The target is the host cell division inhibitor Icd-like protein from Gammaproteobacteria.

Target sequence: MREQPPTRHRPTLYLVYATPLADGRTVKDTVAARDEDEAYQKARELYPRDRFAVTVYLQSADDD

Starting binder, a nanobody numbered sequentially along its chain: QVQLQESGGGLVQPGGSLRLSCAASGSISRIDLAGWYRQAPGKQREPVAISDYYGGTLYAEPVKGRFTISRDNAQNKVYLQMNSLKPEDTAVYYCWLFSVRRETDSWGQGTQVTVSS

Folding the sequences together gives this model.
Amino acid sequence: MREQPPTRHRPTLYLVYATPLADGRTVKDTVAARDEDEAYQKARELYPRDRFAVTVYLQSADDD
Amino acid sequence: QVQLQESGGGLVQPGGSLRLSCAASGSISRIDLAGWYRQAPGKQREPVAISDYYGGTLYAEPVKGRFTISRDNAQNKVYLQMNSLKPEDTAVYYCWLFSVRRETDSWGQGTQVTVSS
């Protein structure tokens, strides 16, 4: 059986907003994750909690 | 637009405590990042404490262990509990919010905190 190539299991993209303590300018990034909890954990790895405050947001709010 | 109303500032002796409050109103869906900044005379505004939606907190080194940020997402309020206050904490304290849906921040008008021996 030949399925559709390539697979269409696209990861869900989450926006990451990180504010560094040093200057307070929020930066924008993205991570791929299965859910919001995983997105937050990945964001924490990219933006350590001793230097950044982070939040994440599903890039598509309509979930279609 | 979002409007921020600060309260709780004042004059206090060294070693004392104050609790700052910030009430957010207007067109907000949720507070994604919230924080407190301060500006002393002749200095640039600096971050004091920042809270994220998930309970993460970040503090400037001079205030660690003395200040605690907290938030009430249901009432759109942010607090700063300030303990063991020192003269160098004297500044105007500003509430700050960031909303992902609007991709913008908002600032309060500031509240004066004066620690005088």
């Amino acid at each position: 059986m030949r399925e559709q190539p390539p697979t269409r299991h696209r990861p869900t993209l989450y926006l990451v907003y990180a504010t560094p303590l040093a200057d307070g300018r929020t930066v924008k990034d993205t991570v791929a994750a299965r859910d919001e909890d995983e997105a937050y954990q990945k964001a924490r790895e990219l933006y350590p909690r001793d230097r950044f405050a982070v939040t994440v947001y599903l890039q598509s709010a309509d979930d279609d | 637009q979002v409007q921020l109303q600060e309260s709780g500032g004042g004059l206090v002796q060294p070693g004392g405590s104050l609790r700052l409050s910030c009430a957010a109103s207007g067109s907000i869906s949720r507070i994604d990042l919230a924080g407190w900044y301060r500006q002393a005379p002749g200095k640039q505004r600096e971050p004091v404490a920042i809270s994220d939606y998930y309970g993460g907190t970040l503090y400037a080194e001079p205030v660690k262990g003395r200040f605690t940020i907290s938030r009430d997402n249901a009432q759109n309020k942010v607090y700063l509990q300030m303990n063991s206050l020192k003269p160098e904490d004297t500044a105007v304290y500003y509430c700050w919010l960031f909303s992902v849906r609007r991709e913008t921040d908002s600032w309060g008008q500031g509240t004066q905190v004066t620690v005088s021996s």

All structures and binding effects described here are computed; none is measured.

Is predicted binding better after the binder replacements D52→T and L58→F, both in CDR2?

Prediction: No, it is worse. In the starting design, D52 forms a hydrogen bond with target Y40 and a salt bridge with target R44, while L58 rests against target L21, D50 and F52. The new design cannot be placed reliably on the target. Losing the negative charge may matter, but either replacement could be responsible.

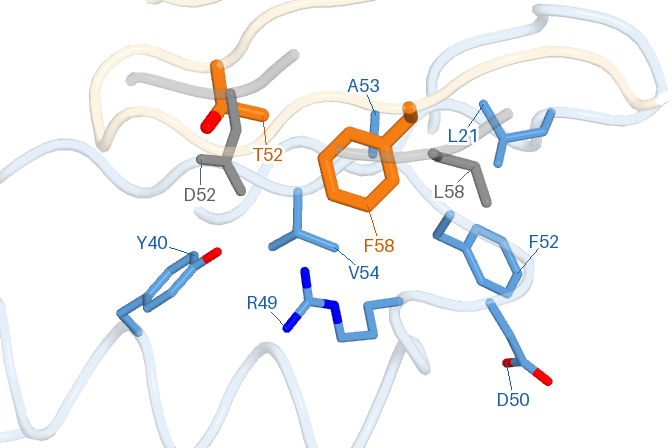
D52→T and L58→F near target L21, Y40 and F52, with old side chains gray, new ones orange and target residues blue. Dashes in these pictures mark polar contacts in a single prediction; a bond that most other predictions lack is treated as absent in the text.

Do D52→G and, in CDR3, E103→D leave the binder's modelled affinity intact?

Prediction: No, affinity drops. Binder E103 hydrogen-bonds to target Y17 and pairs with target K28. Aspartate keeps that charge with less reach, and glycine removes the side chain at 52 altogether. Both could weaken polar contacts, though there is no dependable structure to confirm it.

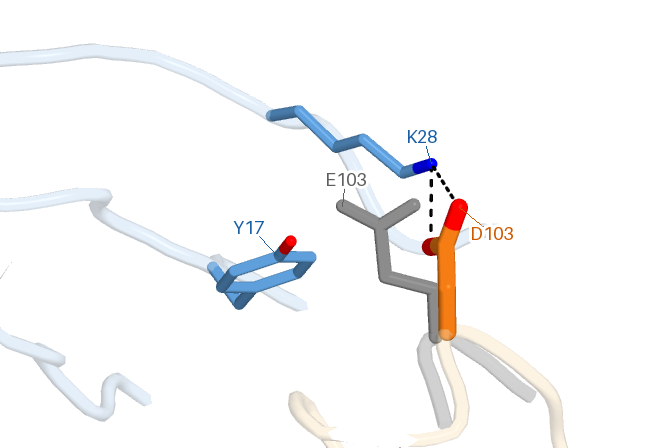
E103→D beside target Y17 and K28.

How does Y54→E, in CDR2, compare with the best design so far in predicted affinity?

Prediction: It matches closely and is not kept. Binder Y54 lies against target E36, Y40 and V56, hydrogen-bonding to E36 and the V56 backbone. Glutamate retains only the Y40 contact, and binder R30 and D52 also lose hydrogen bonds. A new bond from binder Y37 to the backbone of target G24 may partly compensate.

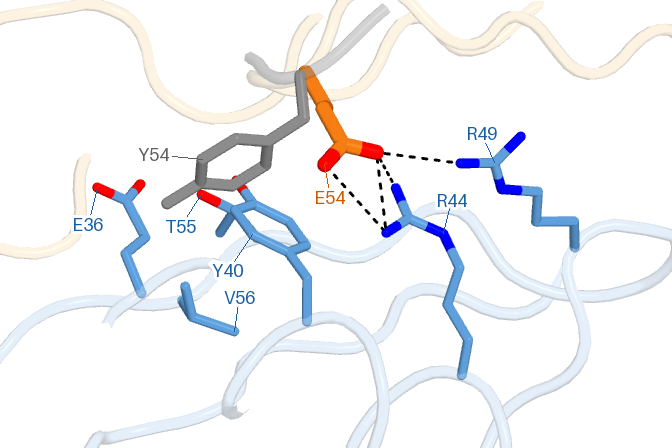
Y54→E among target E36, Y40 and V56.

Does L33→V, in CDR1, sacrifice computed binding strength?

Prediction: No, strength is about the same, and leucine stays. Binder L33 sits against target A53, V54 and T55, whereas the shorter valine only grazes target T19 and T55. Binder D52 picks up contacts with target A53 and the V54 backbone, perhaps offsetting the loss.

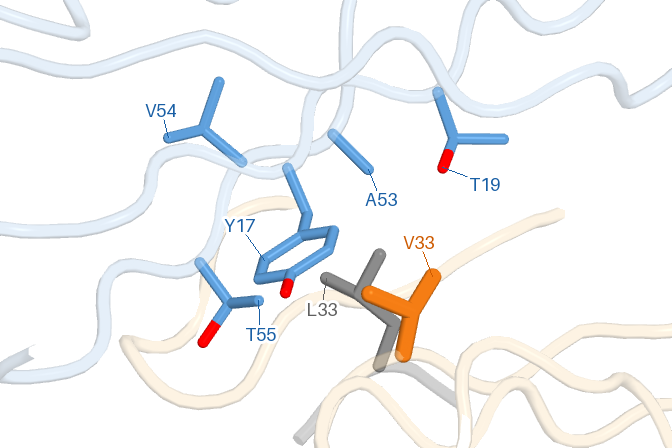
L33→V facing target T19, A53, V54 and T55.

Are D52→Y and Y54→T expected to increase the binder's affinity?

Prediction: No, a decrease is expected. The pair removes both the acid that meets target R44 and the ring that lies against target E36, Y40 and V56. The resulting complex is too uncertain to show which loss matters.

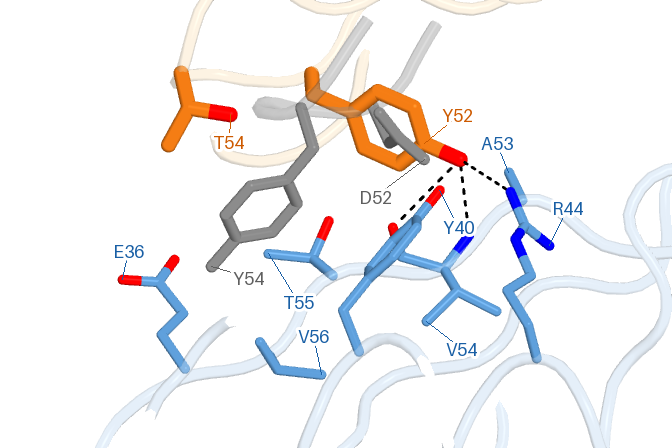
D52→Y and Y54→T near target E36, Y40 and R44.

Is predicted binding better after R30→K and L33→M in CDR1, or not?

Prediction: Not better; it is essentially unchanged, and neither is kept. Lysine trades arginine's hydrogen bond to the backbone of target V56 for one to target Y57. Methionine retains leucine's contacts and also reaches target Y17 and T19. Touching more of the target brings no evident benefit here.

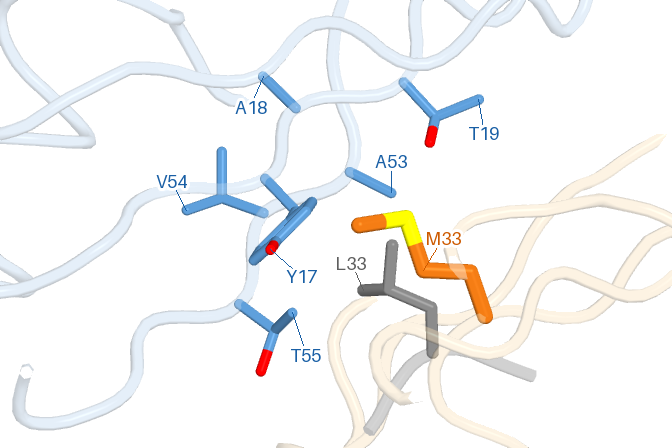
L33→M with target Y17, T19, A53, V54 and T55.

Does T57→R, in CDR2, leave modelled affinity intact?

Prediction: Yes, affinity is about level, so the starting design remains the best so far. Binder T57 only brushes target R49, and arginine finds no lasting partner, suggesting that this side chain contributes little.

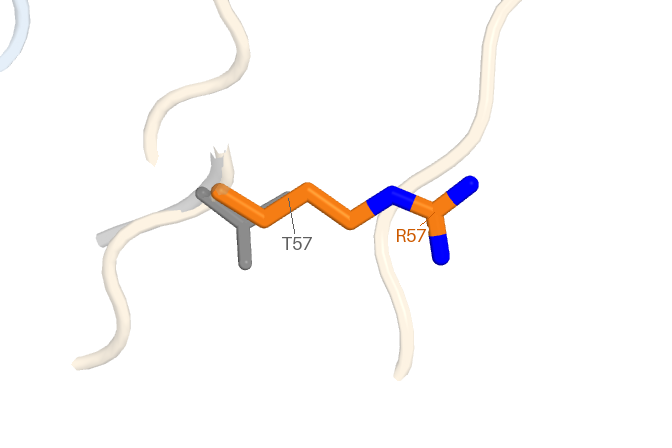
T57→R, with no target residue near enough to be drawn.

How does V100→A, in CDR3, compare with the best design so far in predicted affinity?

Prediction: It outperforms it by a wide margin and is carried forward. Alanine touches target Y17 and Y57 just as valine does. Elsewhere, binder R30 gains a salt bridge with target E36 and binder D32 a hydrogen bond to target T55, while binder Y54 loses its bond to the target V56 backbone. The smaller side chain may let the binder settle differently against the two tyrosines, helping CDR1 engage.

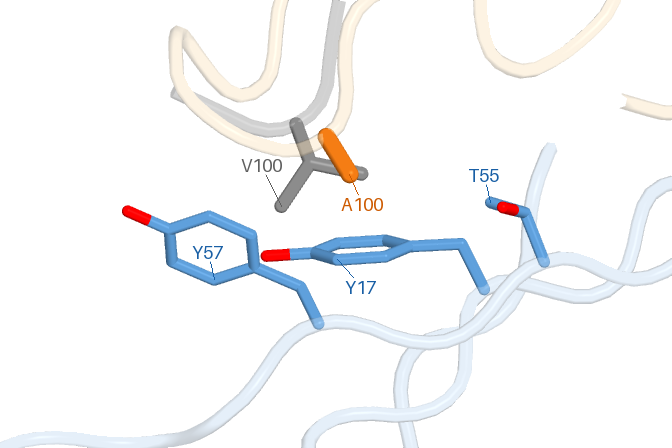
V100→A next to target Y17, T55 and Y57.

Does D32→T, in CDR1, sacrifice computed binding strength?

Prediction: Yes, a great deal of it. Threonine still touches target T55 but lacks aspartate's hydrogen bond to it. As this is the only replacement, the carboxylate appears important, through that bond, its charge or both.

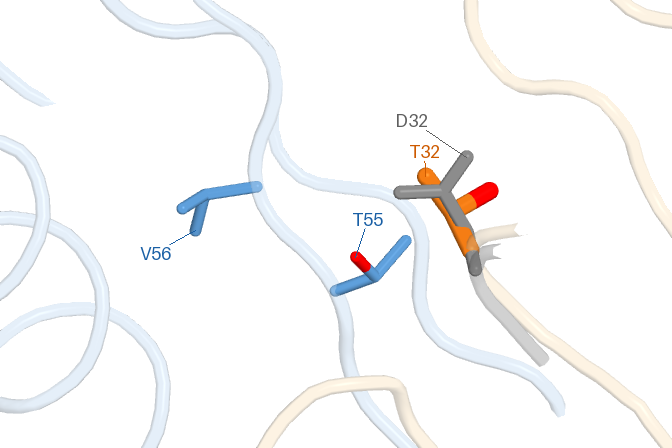
D32→T beside target T55 and V56.

Are D32→E and, in CDR2, G56→D expected to increase affinity?

Prediction: No, affinity is expected to fall. Binder G56 hardly reaches the target, whereas aspartate hydrogen-bonds to target Y40 and forms salt bridges with target R44 and R49. Binder E32, however, loses the hydrogen bond to target T55 despite keeping its charge. The threonine result suggests that this loss outweighs the gains, although D56 is not tested alone.

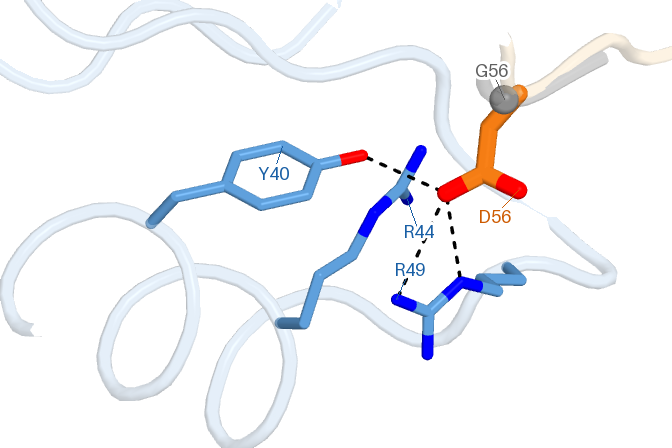
G56→D near target Y40, R44 and R49.

Is predicted binding better after Y54→N?

Prediction: No, it is worse. Asparagine keeps contact with target Y40 but gives up target V56 and the hydrogen bond to target E36. Glutamate loses similar contacts in the starting design without a clear penalty, so tyrosine's value may depend on the rest of the binder or on what replaces it.

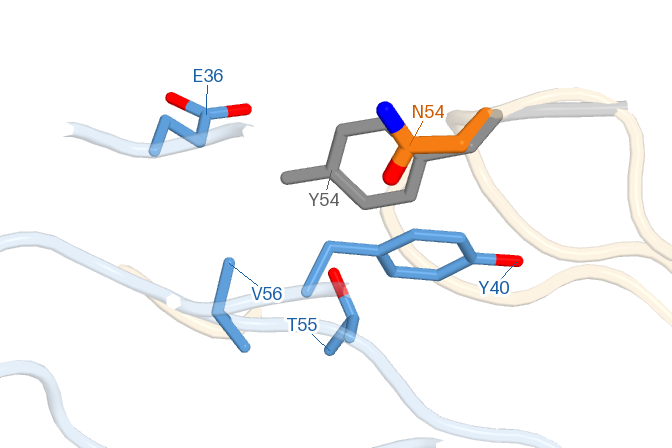
Y54→N among target E36, Y40 and V56.

Do D52→E and G56→S leave modelled affinity where it is?

Prediction: No, affinity actually increases, and both join A100 in the best design so far. The longer E52 keeps the hydrogen bond to target Y40, pairs with target R44, touches target A53 and V54, and bonds to the V54 backbone. Binder S56 adds a hydrogen bond to target R49. In the framework, binder Y37 and P47 gain contacts with target G24 and D23, respectively. Either replacement, or both, may supply the improvement.

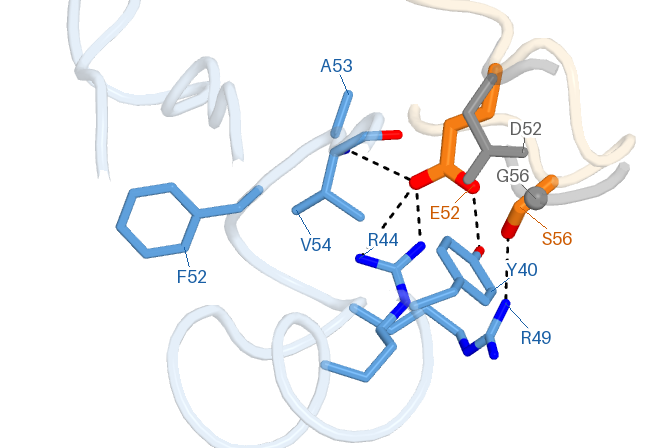
D52→E and G56→S with target Y40, R44, R49 and V54.

How does a design with L58→I and Y59→M, in CDR2, compare with the best so far in predicted affinity?

Prediction: It falls short. Isoleucine, which branches closer to the backbone, keeps leucine's contacts with target L21 and A53 but misses target F52. Methionine loses tyrosine's faint touch on target L21. The newly gained framework contacts also disappear, which may add to the cost.

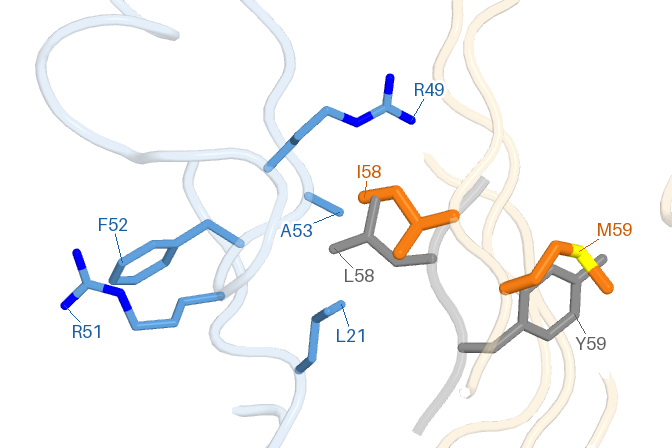
L58→I and Y59→M near target L21, F52 and A53.

Do L58→I and A100→F sacrifice computed binding strength?

Prediction: Yes, and the loss is large. No trustworthy arrangement of the complex emerges. Since alanine does far better than valine at binder position 100, a phenyl ring plausibly crowds target Y17 and Y57, though isoleucine may share the blame.

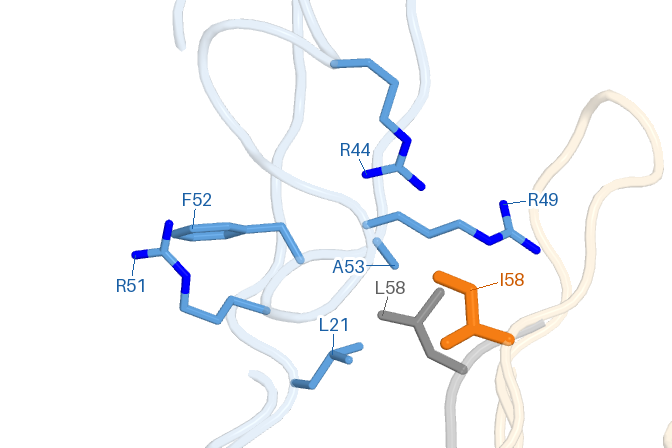
L58→I facing target L21, F52 and A53.

Are S56→E and, in CDR3, F98→H expected to increase affinity?

Prediction: No, a decrease is expected. Glutamate turns serine's hydrogen bond with target R49 into a salt bridge. Binder F98 lies against target Y17 and T55, while the smaller, more polar histidine retains only Y17. Binder L58 also loses target F52. The reduced packing may cost more than the charge pair returns.

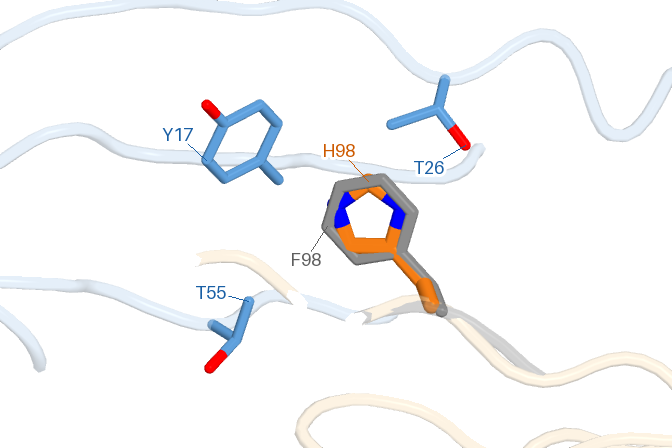
F98→H beside target Y17, T26 and T55.

Is predicted binding better after E52→D and, in CDR3, R101→K, or not?

Prediction: It is worse. Lysine touches target Y57 as arginine does. Aspartate still engages target Y40 and R44 but no longer reaches target A53 or V54, and binder Y37 and P47 lose their contacts with target G24 and D23, respectively. This points toward the shorter acid, without ruling out lysine.

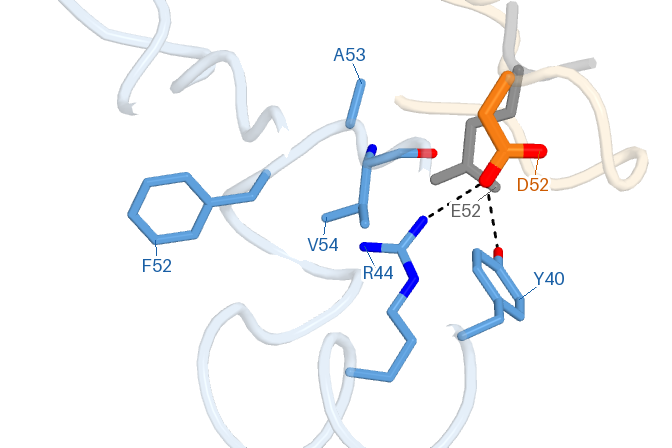
E52→D with target Y40, R44, A53 and V54.

Do E52→D and S56→N leave modelled affinity intact?

Prediction: No, affinity drops. This time aspartate contacts target R44, A53 and V54 but loses the hydrogen bonds to target Y40 and the V54 backbone. Asparagine stays with target R49, bonding to its backbone. Both designs that restore aspartate suggest it is too short to make all of glutamate's contacts at once.

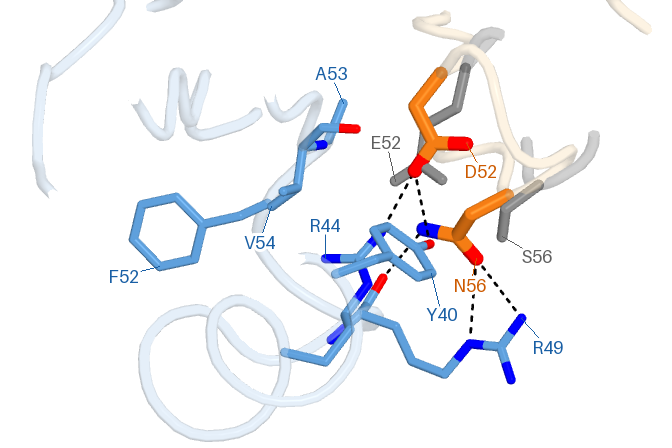
E52→D and S56→N near target Y40, R44, R49 and V54.

The best design overall carries V100→A, D52→E and G56→S. It is predicted to bind far better than the starting nanobody, and its interface is modelled with confidence.

Final sequence: QVQLQESGGGLVQPGGSLRLSCAASGSISRIDLAGWYRQAPGKQREPVAISEYYGSTLYAEPVKGRFTISRDNAQNKVYLQMNSLKPEDTAVYYCWLFSARRETDSWGQGTQVTVSS

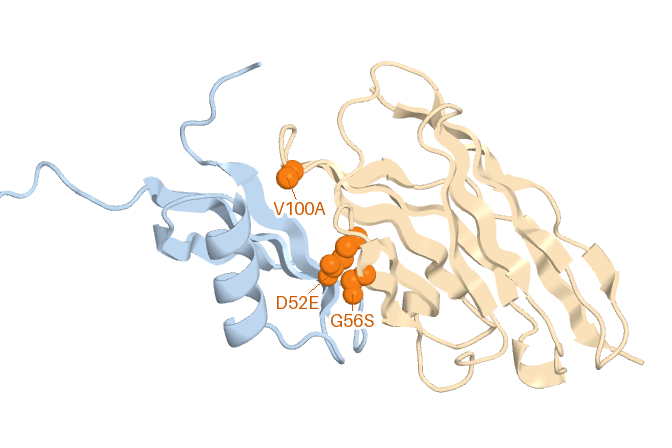
The whole final complex, with the target pale blue, the binder pale orange and the side chains that differ from the start as orange spheres.

Against this target, the predictions most clearly favor two features, each supported by a single replacement: a small alanine at binder position 100, against target Y17 and Y57, and aspartate at binder position 32, hydrogen-bonded to target T55. In CDR2 they favor a long acid, glutamate, at 52 to span target Y40, R44 and V54, together with a small polar serine at 56 for target R49. With A100 present, tyrosine at binder position 54 is preferred to asparagine beside target E36 and Y40.

Less directly, they favor keeping hydrophobic binder L58 against target L21, F52 and A53, aromatic binder F98 against target Y17 and T55, and acidic binder E103 beside target K28. Binder positions 30, 33 and 57 tolerate the replacements tried in the starting design.

The predictions argue against bulk at binder position 100, removing or shortening the acid at 52, and giving up the hydrogen bond at 32. They also caution against trading established contacts for new salt bridges: both designs with an acid at 56 gain one or more, yet with their accompanying replacements both are expected to bind worse.